# Designing a minibinder against a Sphingomonas FkbM domain protein

This site mixes hydrophobic side chains with charged groups and polar backbone, so a binder has to cover the nonpolar surface while compensating for the water it strips from the polar parts. The target was a methyltransferase FkbM domain-containing protein from Sphingomonas, and the binder was a 93-residue minibinder.

Target sequence: MLSQGADPATFHISENGDAQIRIETIDAFCAENGIERIDFLKIDTEGHDLEVLKGAVAMLDAGRVVAVQVEAGMNPENTFHIPFEALKAFLEDHGYRLFGFYDQVTEWPTKQPHLRRANPMFVSHEIFSKAR

Starting binder sequence: DDDVDDKIASLLALIERLVEAYLNGDDAVDFDDDDDDDDDVNFAFINPPDNDDGELEIRVYARSDDGDIYYSPDPDVSPSTLSALLDLYNFLQ

Folding the sequences together gives this model.
């Protein structure tokens, strides 16, 4: 367990339990490798999408991510995904705007017609407001 | 605003490569260079792979200025991802 609450998301592969835990945010990875642009960022971590975004704030704020797609929980009973409102608020605070919703899934566990999940895509306001 | 134009052109080129891979039934998307050899890279996080241990894995497809660090994305671009990218591509035409 590497983060709680507001800490940036970290990702690691563990084998045998004795292995060292690697901590690598998108910002750290890009800095280590000299990466200055992400064309498209797809996040699908089944409940960790906001933590991943928090680890990418430097890239997001610099307008270095052109488009990003996340996986959003669309009703209160879906506790597996981050609520759409939280993802939208975070991305808008960092200069992104909703482009559209994709892969809408209804509340199949109880056979209800309302949405369980969708995959919204956001685009950089800084990049696209300057495009002609 | 050449920087903005370059960023958009890079995204359009990525989308064209993904569409071509999908139409050819190709399970692999090769981001490893078509003559674009600056420090710019294409990133995609793919869905968590099927792991025997249930480990969460996020892959970044990257080409550094050294050209040596790649995580190849899952070649099967999901229909949801392709639809989103195609809508954006068509808007930019």
């Amino acid at each position: 367990m590497l983060s709680q609450g507001a800490d940036p998301a970290t990702f690691h592969i563990s084998e045998n339990g004795d292995a060292q835990i690697r901590i690598e945010t998108i910002d750290a990875f890009c800095a280590e490798n000299g990466i200055e642009r992400i064309d498209f960022l797809k996040i699908d971590t089944e409940g960790h999408d906001l933590e991943v975004l928090k680890g990418a704030v430097a890239m997001l704020d610099a307008g270095r991510v052109v488009a990003v797609q996340v996986e959003a929980g669309m009703n209160p009973e879906n506790t597996f995904h981050i609520p759409f409102e939280a993802l939208k608020a975070f991305l808008e605070d960092h200069g992104y705007r909703l482009f559209g919703f994709y892969d809408q899934v209804t509340e199949w566990p109880t056979k209800q017609p309302h949405l369980r999940r969708a995959n919204p895509m956001f685009v950089s306001h800084e990049i696209f407001s300057k495009a002609r | 605003d050449d920087d903005v134009d370059d960023k958009i052109a890079s995204l359009l080129a990525l989308i064209e490569r993904l569409v071509e891979a999908y139409l050819n039934g190709d399970d692999a998307v090769d981001f490893d260079d078509d003559d674009d050899d600056d420090d710019d890279v294409n990133f995609a996080f793919i869905n968590p792979p099927d792991n025997d241990d249930g480990e969460l894995e996020i892959r970044v497809y990257a080409r550094s200025d050294d050209g040596d660090i790649y995580y190849s994305p899952d070649p099967d671009v999901s229909p949801s991802t392709l639809s989103a990218l195609l809508d954006l591509y068509n808007f930019l035409q």

Nothing was tested at the bench: the structures and all effects on binding are model predictions. Each trial made one or more replacements in the best binder so far, called the reference, and was compared with it.

## The helix contacts and strand 2

Trial 1 made L14E in binder helix 1, where the leucine rested against target D39. Predicted affinity was lower than for the starting design. The variant could not be placed reliably on the target, but repulsion between the glutamate and D39 is a plausible cause.

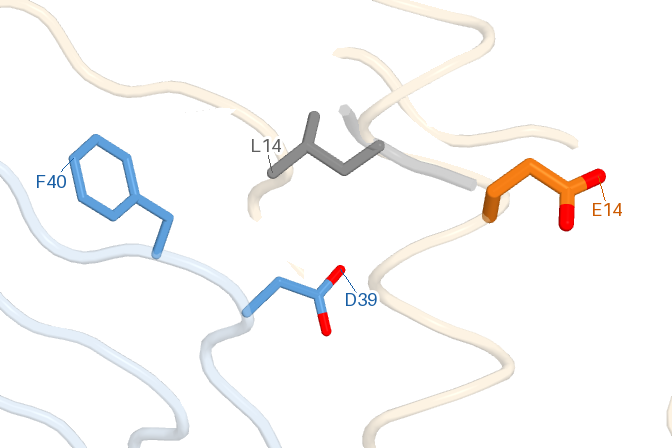
L14E beside target D39 and F40, with the old side chain in gray, the new one in orange and target residues in blue. The close-ups each come from a single predicted structure, whose polar contacts are dashed; the description keeps to bonds found in a majority of the models.

Trial 2 introduced L88F in binder helix 2, at a leucine seated among target F99, M121, V123 and F128. Computed binding went down. No dependable binding geometry emerged. Phenylalanine is also hydrophobic, so its larger, rigid ring may have been the wrong shape for this patch.

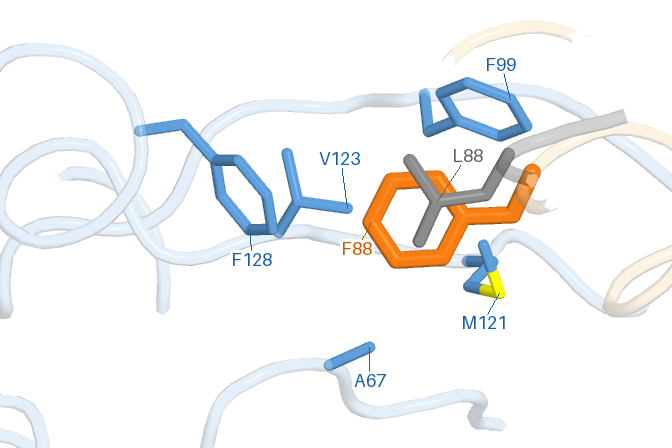
L88F with target A67, F99, M121, V123 and F128.

In trial 3, L56Q replaced a strand 2 leucine that lay against target T45 and H48. The variant ranked about the same and was not kept. The glutamine found no lasting partner, while the binder shifted and its V41 formed backbone hydrogen bonds with target R37 and D39. These may have offset the lost packing.

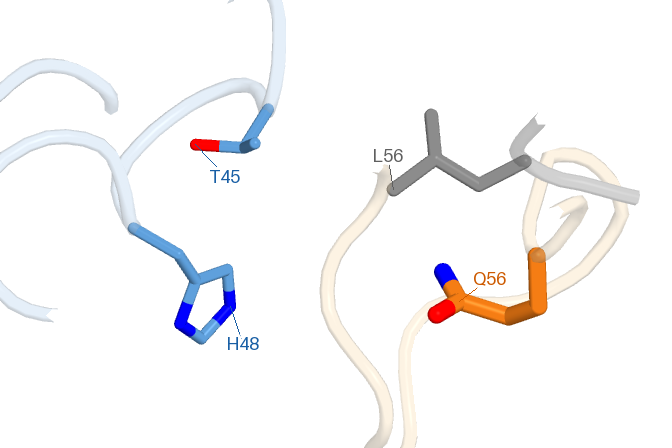
L56Q with target T45 and H48.

Trial 4 combined K7E+D40P+F43H. Binder K7 had touched target R37 and I127 and hydrogen-bonded to the G63 backbone. Binder D40 had formed a salt bridge with target R37, and binder F43 had grazed the target from I38 to L41. The combination ranked worse. In a shifted pose, the glutamate kept the packing without the hydrogen bond, the proline had no steady partner, and the histidine reached target R22 and F29. Losing the salt bridge could have contributed, although no replacement was tested alone.

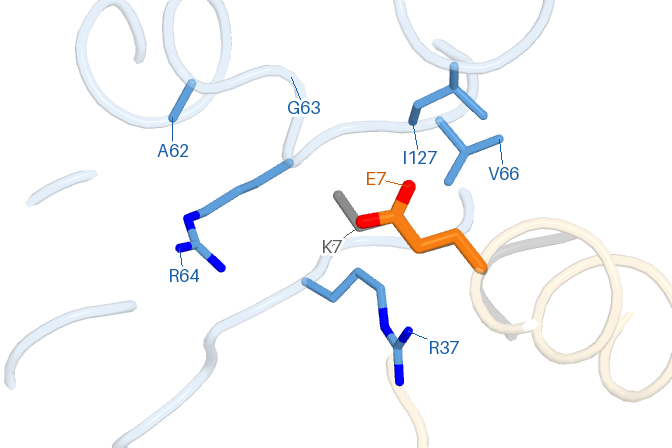
K7E with target R37, G63, V66 and I127.

## Strand 1 and the surrounding contacts

Trial 5 applied N47Q+P48V+D50L to strand 1 of the starting design. Binder N47 had only brushed target D44, binder P48 had leaned on that same aspartate, and binder D50 had no consistent partner. Predicted affinity was far higher, and this variant became the reference.

The binder settled into a new position. Its V48 nestled among target F11, I26 and V52 and made backbone hydrogen bonds with K42 and D44, while binder A44 paired with the backbone of target D39. The new leucine met target T45, and the glutamine grazed target K42. Proline has no backbone NH to donate, whereas valine has one and suits an extended strand, so P48V plausibly allowed strand pairing and hydrophobic burial together. The gain nevertheless belongs to the three replacements as a set.

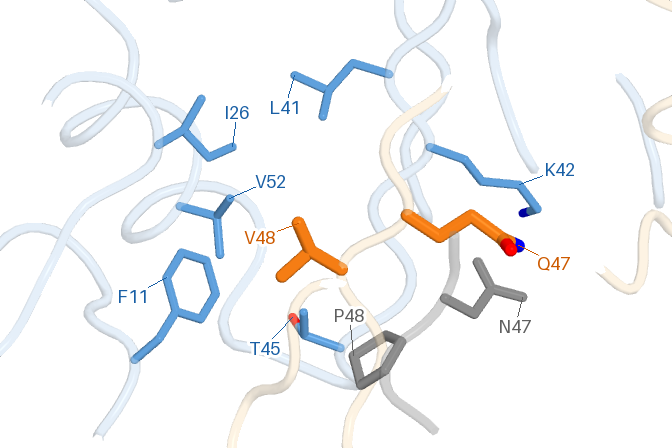
P48V and N47Q with target F11, I26, K42, T45 and V52.

Trial 6 made Q47A+L56V+A84V. The glutamine had lightly touched target K42, the leucine had covered target F11, T45 and H48, and the alanine had sat against target Y102 and M121. Computed binding fell sharply. With no reliable pose, the cause is uncertain. Valine may have been too short at position 56, or its branching may have suited helix 2 poorly at position 84.

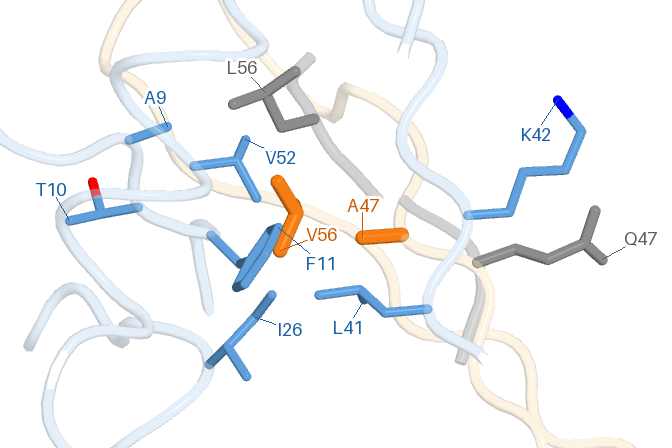
L56V and Q47A with target F11, I26, K42 and V52.

In trial 7, S10K replaced a helix 1 serine that hydrogen-bonded to target D39. This ranked worse. The lysine lay against target R37, bringing positive charges together, and the binder lost the bonds to D39 from both the serine and the L11 backbone. Repulsion and the missing bonds probably explain the result.

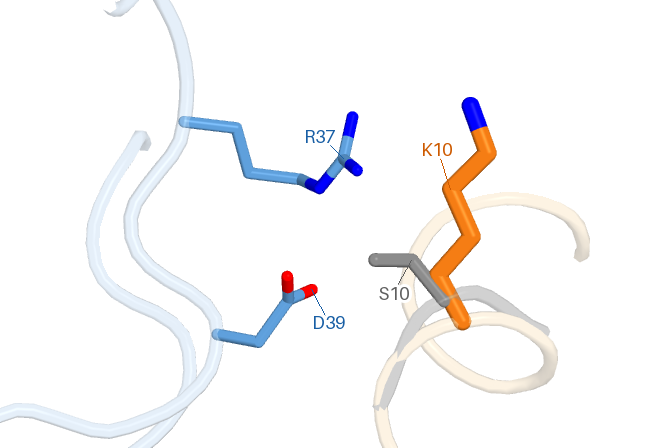
S10K with target R37 and D39.

Trial 8 tested L50N, at the strand 1 leucine that contacted target T45. Predicted affinity was lower. The asparagine held no stable contact, and the binder moved: its V48 left target I26, and its L11 and A44 each lost a hydrogen bond to target D39. The leucine therefore seems to help seat the strand, beyond making its own contact.

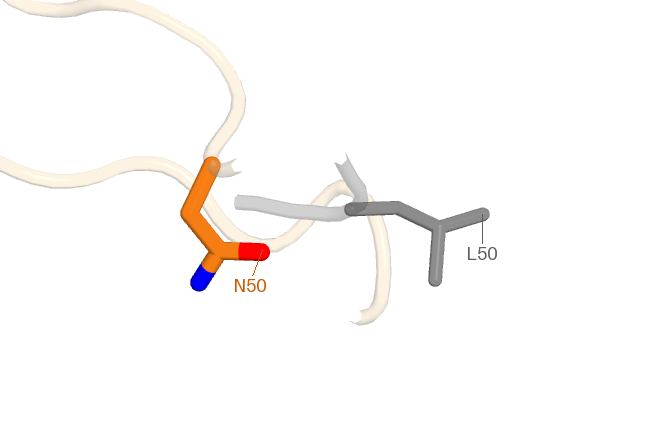
L50N, with no target residue near enough to be drawn.

Trial 9 brought together F43E+V48N+L88M. The phenylalanine had skimmed target D39. The valine had engaged target F11, I26 and V52 as well as the K42 and D44 backbone, and the leucine had occupied the target patch around M121 and F128. The variant ranked far worse. The methionine kept that patch and added target A67, but the glutamate had no steady partner and the asparagine only grazed target H48 and E51. Backbone pairing with the target passed from binder strand 1 to binder Y61. Putting a polar amide in the valine's hydrophobic seat is a likely cause, though it was not isolated.

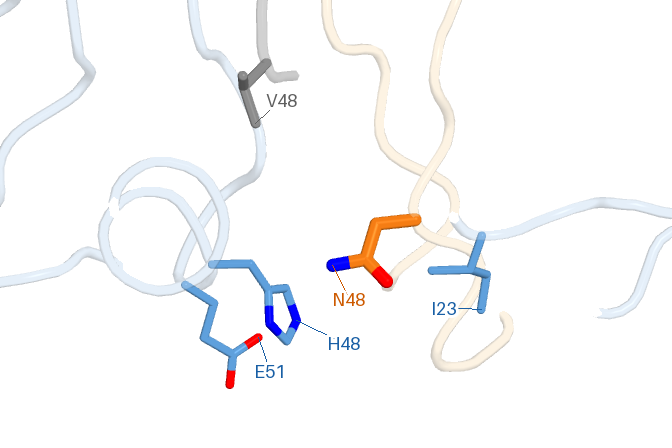
V48N with target I23, H48 and E51.

## The hydrophobic contacts of helix 2 and strand 2

Trial 10 made L88E, again at the leucine surrounded by target F99, M121, V123 and F128. Predicted affinity was far lower. No trustworthy pose was found, which fits the high expected cost of burying a carboxylate among nonpolar side chains.

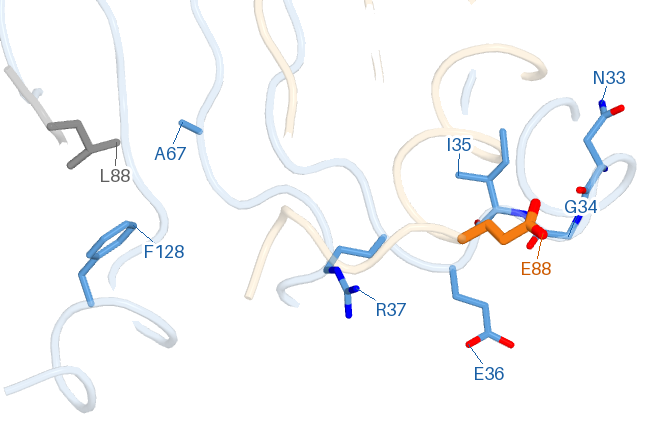
L88E with target residues including I35, R37, A67 and F128.

In trial 11, Q47L+L50K+L92H changed residues that had, respectively, brushed target K42, rested on T45 and rested on F128. Computed binding went down steeply. The new leucine still only brushed K42 and the histidine stayed on F128, but the lysine made no lasting contact. As the pose shifted, binder V48 lost target I26 and binder L56 lost target F11. The resemblance to L50N suggests a role for position 50, though the other replacements may have added to the loss.

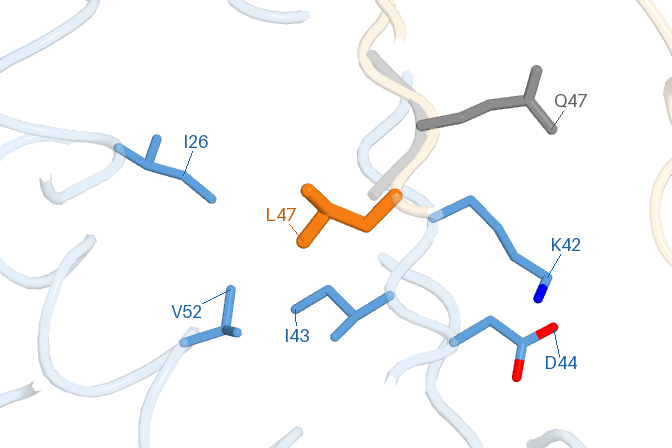
Q47L with target I26, K42, I43, D44 and V52.

Trial 12 introduced I58L in strand 2, where the isoleucine touched target F11 and F29. Predicted affinity was essentially unchanged, and the reference stayed. Leucine reached both rings, although binder V48 lost contact with target I26. This position appears to accept either branching pattern.

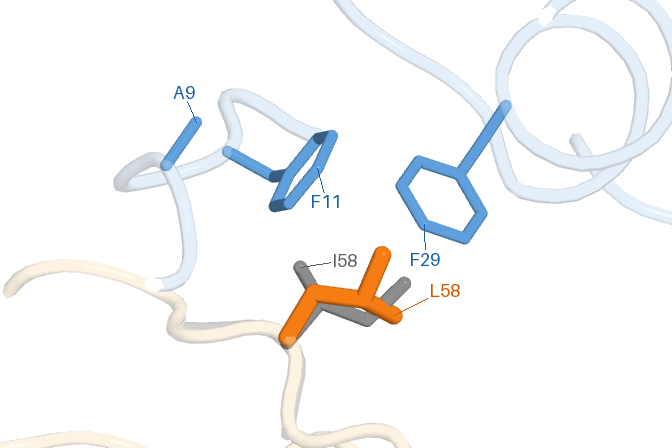
I58L with target A9, F11 and F29.

Trial 13 combined I8V+L56F+A84L. The isoleucine had contacted target I127, F128 and A131, the leucine target F11, T45 and H48, and the alanine target Y102 and M121. It ranked far worse than the reference. The shorter valine scarcely reached I127 and A131, the phenylalanine lost F11, and the new leucine kept the alanine's partners. Binder L50 also left target T45. Poorer fit at several places may have outweighed new contacts from binder Y70 to target L2 and S3.

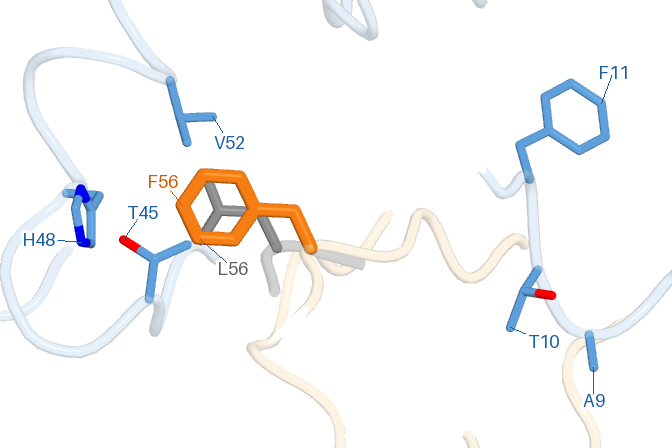
L56F with target F11, T45, H48 and V52.

Trial 14 tested L85I, at a helix 2 leucine lying against target F40. Computed binding went down. Isoleucine still touched F40 and helix 2 gained contacts, but in helix 1, binder I8 lost target I127 and binder L11 lost both target V66 and its hydrogen bond to D39. Branching closer to the backbone may have altered how the two helices sat together on the target.

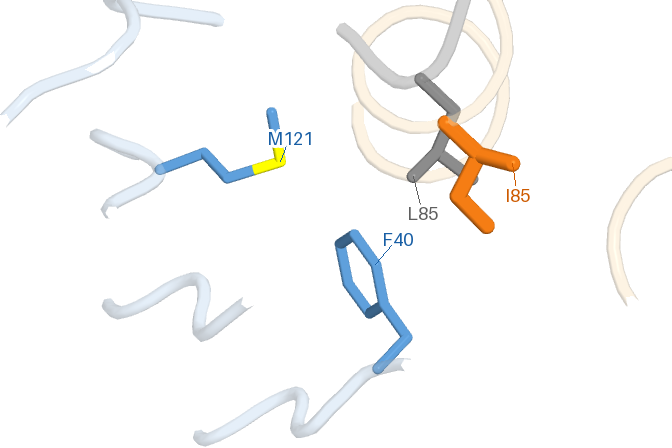
L85I with target F40 and M121.

## The strands beside target T45

Trial 15 made P49A in strand 1, where the proline had only a glancing contact with target D44. Predicted affinity was higher, and P49A was carried into the reference. The alanine itself just skimmed target D44 and T45, but binder V48 gained packing against T45 and binder T81 gained a hydrogen bond to target K42. The benefit was probably indirect, with removal of the proline ring letting the neighboring backbone settle.

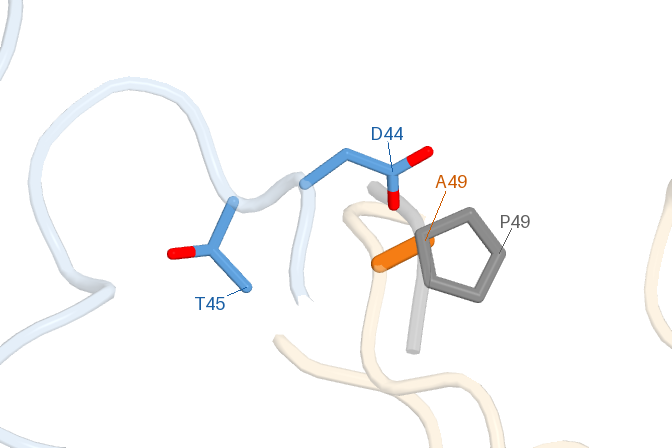
P49A with target D44 and T45.

Trial 16 applied L56Q+V60L+A84T. The leucine had touched target F11, T45 and H48, the valine target F29, and the alanine target Y102 and M121. The variant ranked worse. The glutamine kept only T45, the new leucine added target I35, and the threonine retained the alanine's partners. The binder shifted, pulling its S80 off target D103 and its T81 off target F40 and Q69. Extra bulk at position 84 may have displaced helix 2. L56Q could also have contributed, since its neutral result in trial 3 came before binder L56 had reached target F11.

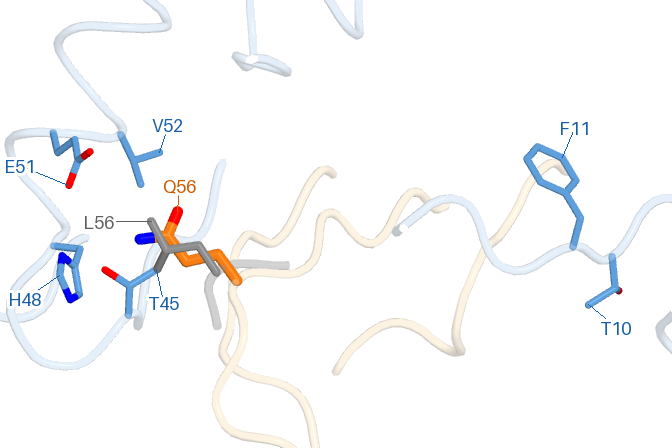
L56Q with target F11, T45, H48 and V52.

## The whole interface

The best design came from trial 15 and carried N47Q+P48V+P49A+D50L. It ranked far better than the start, and its interface was predicted with confidence.

Final binder sequence: DDDVDDKIASLLALIERLVEAYLNGDDAVDFDDDDDDDDDVNFAFIQVALNDDGELEIRVYARSDDGDIYYSPDPDVSPSTLSALLDLYNFLQ

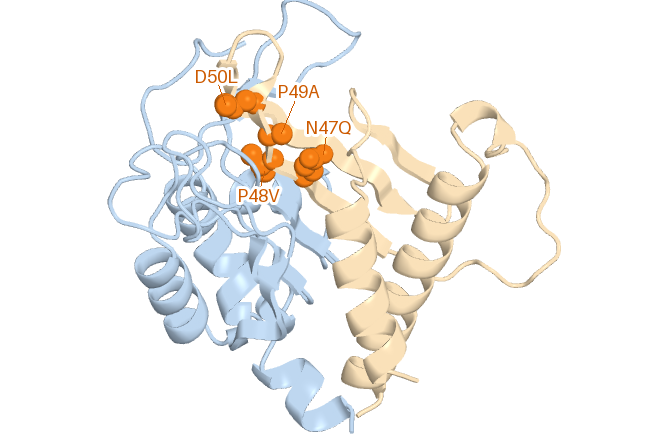
The final complex, with the target in pale blue, the binder in pale orange and the side chains that differ from the start as orange spheres.

The predictions favored a binder strand that paired with the target backbone from D39 to D44, through binder A44, I46 and V48. Hydrophobic side chains accompanied that pairing: binder I46 lay on target F29, I38 and L41, binder V48 on target F11, I26, T45 and V52, and binder L50 on target T45 and E46. Alanine was preferred to proline at position 49, and in the final model binder Q47 hydrogen-bonded to target D44.

Around the strand, the favored design kept aliphatic side chains: binder L88 in the target patch of F99, M121, V123 and F128, binder L85 on target F40, binder I8 on target I127 and F128, and binder L56 on target F11, T45 and H48. Isoleucine or leucine served at position 58. Small polar side chains supplied hydrogen bonds, from binder S10 to target R37 and D39 and from binder T81 to target K42 and Q69.

Predictions for single replacements argued against like charges beside target R37 or D39, a charge or aromatic ring at binder position 88, isoleucine at 85 and a polar amide at 50. With less certainty, because they were only changed in combinations, the predictions also favored avoiding proline or a polar side chain at binder position 48 and anything larger than alanine at 84.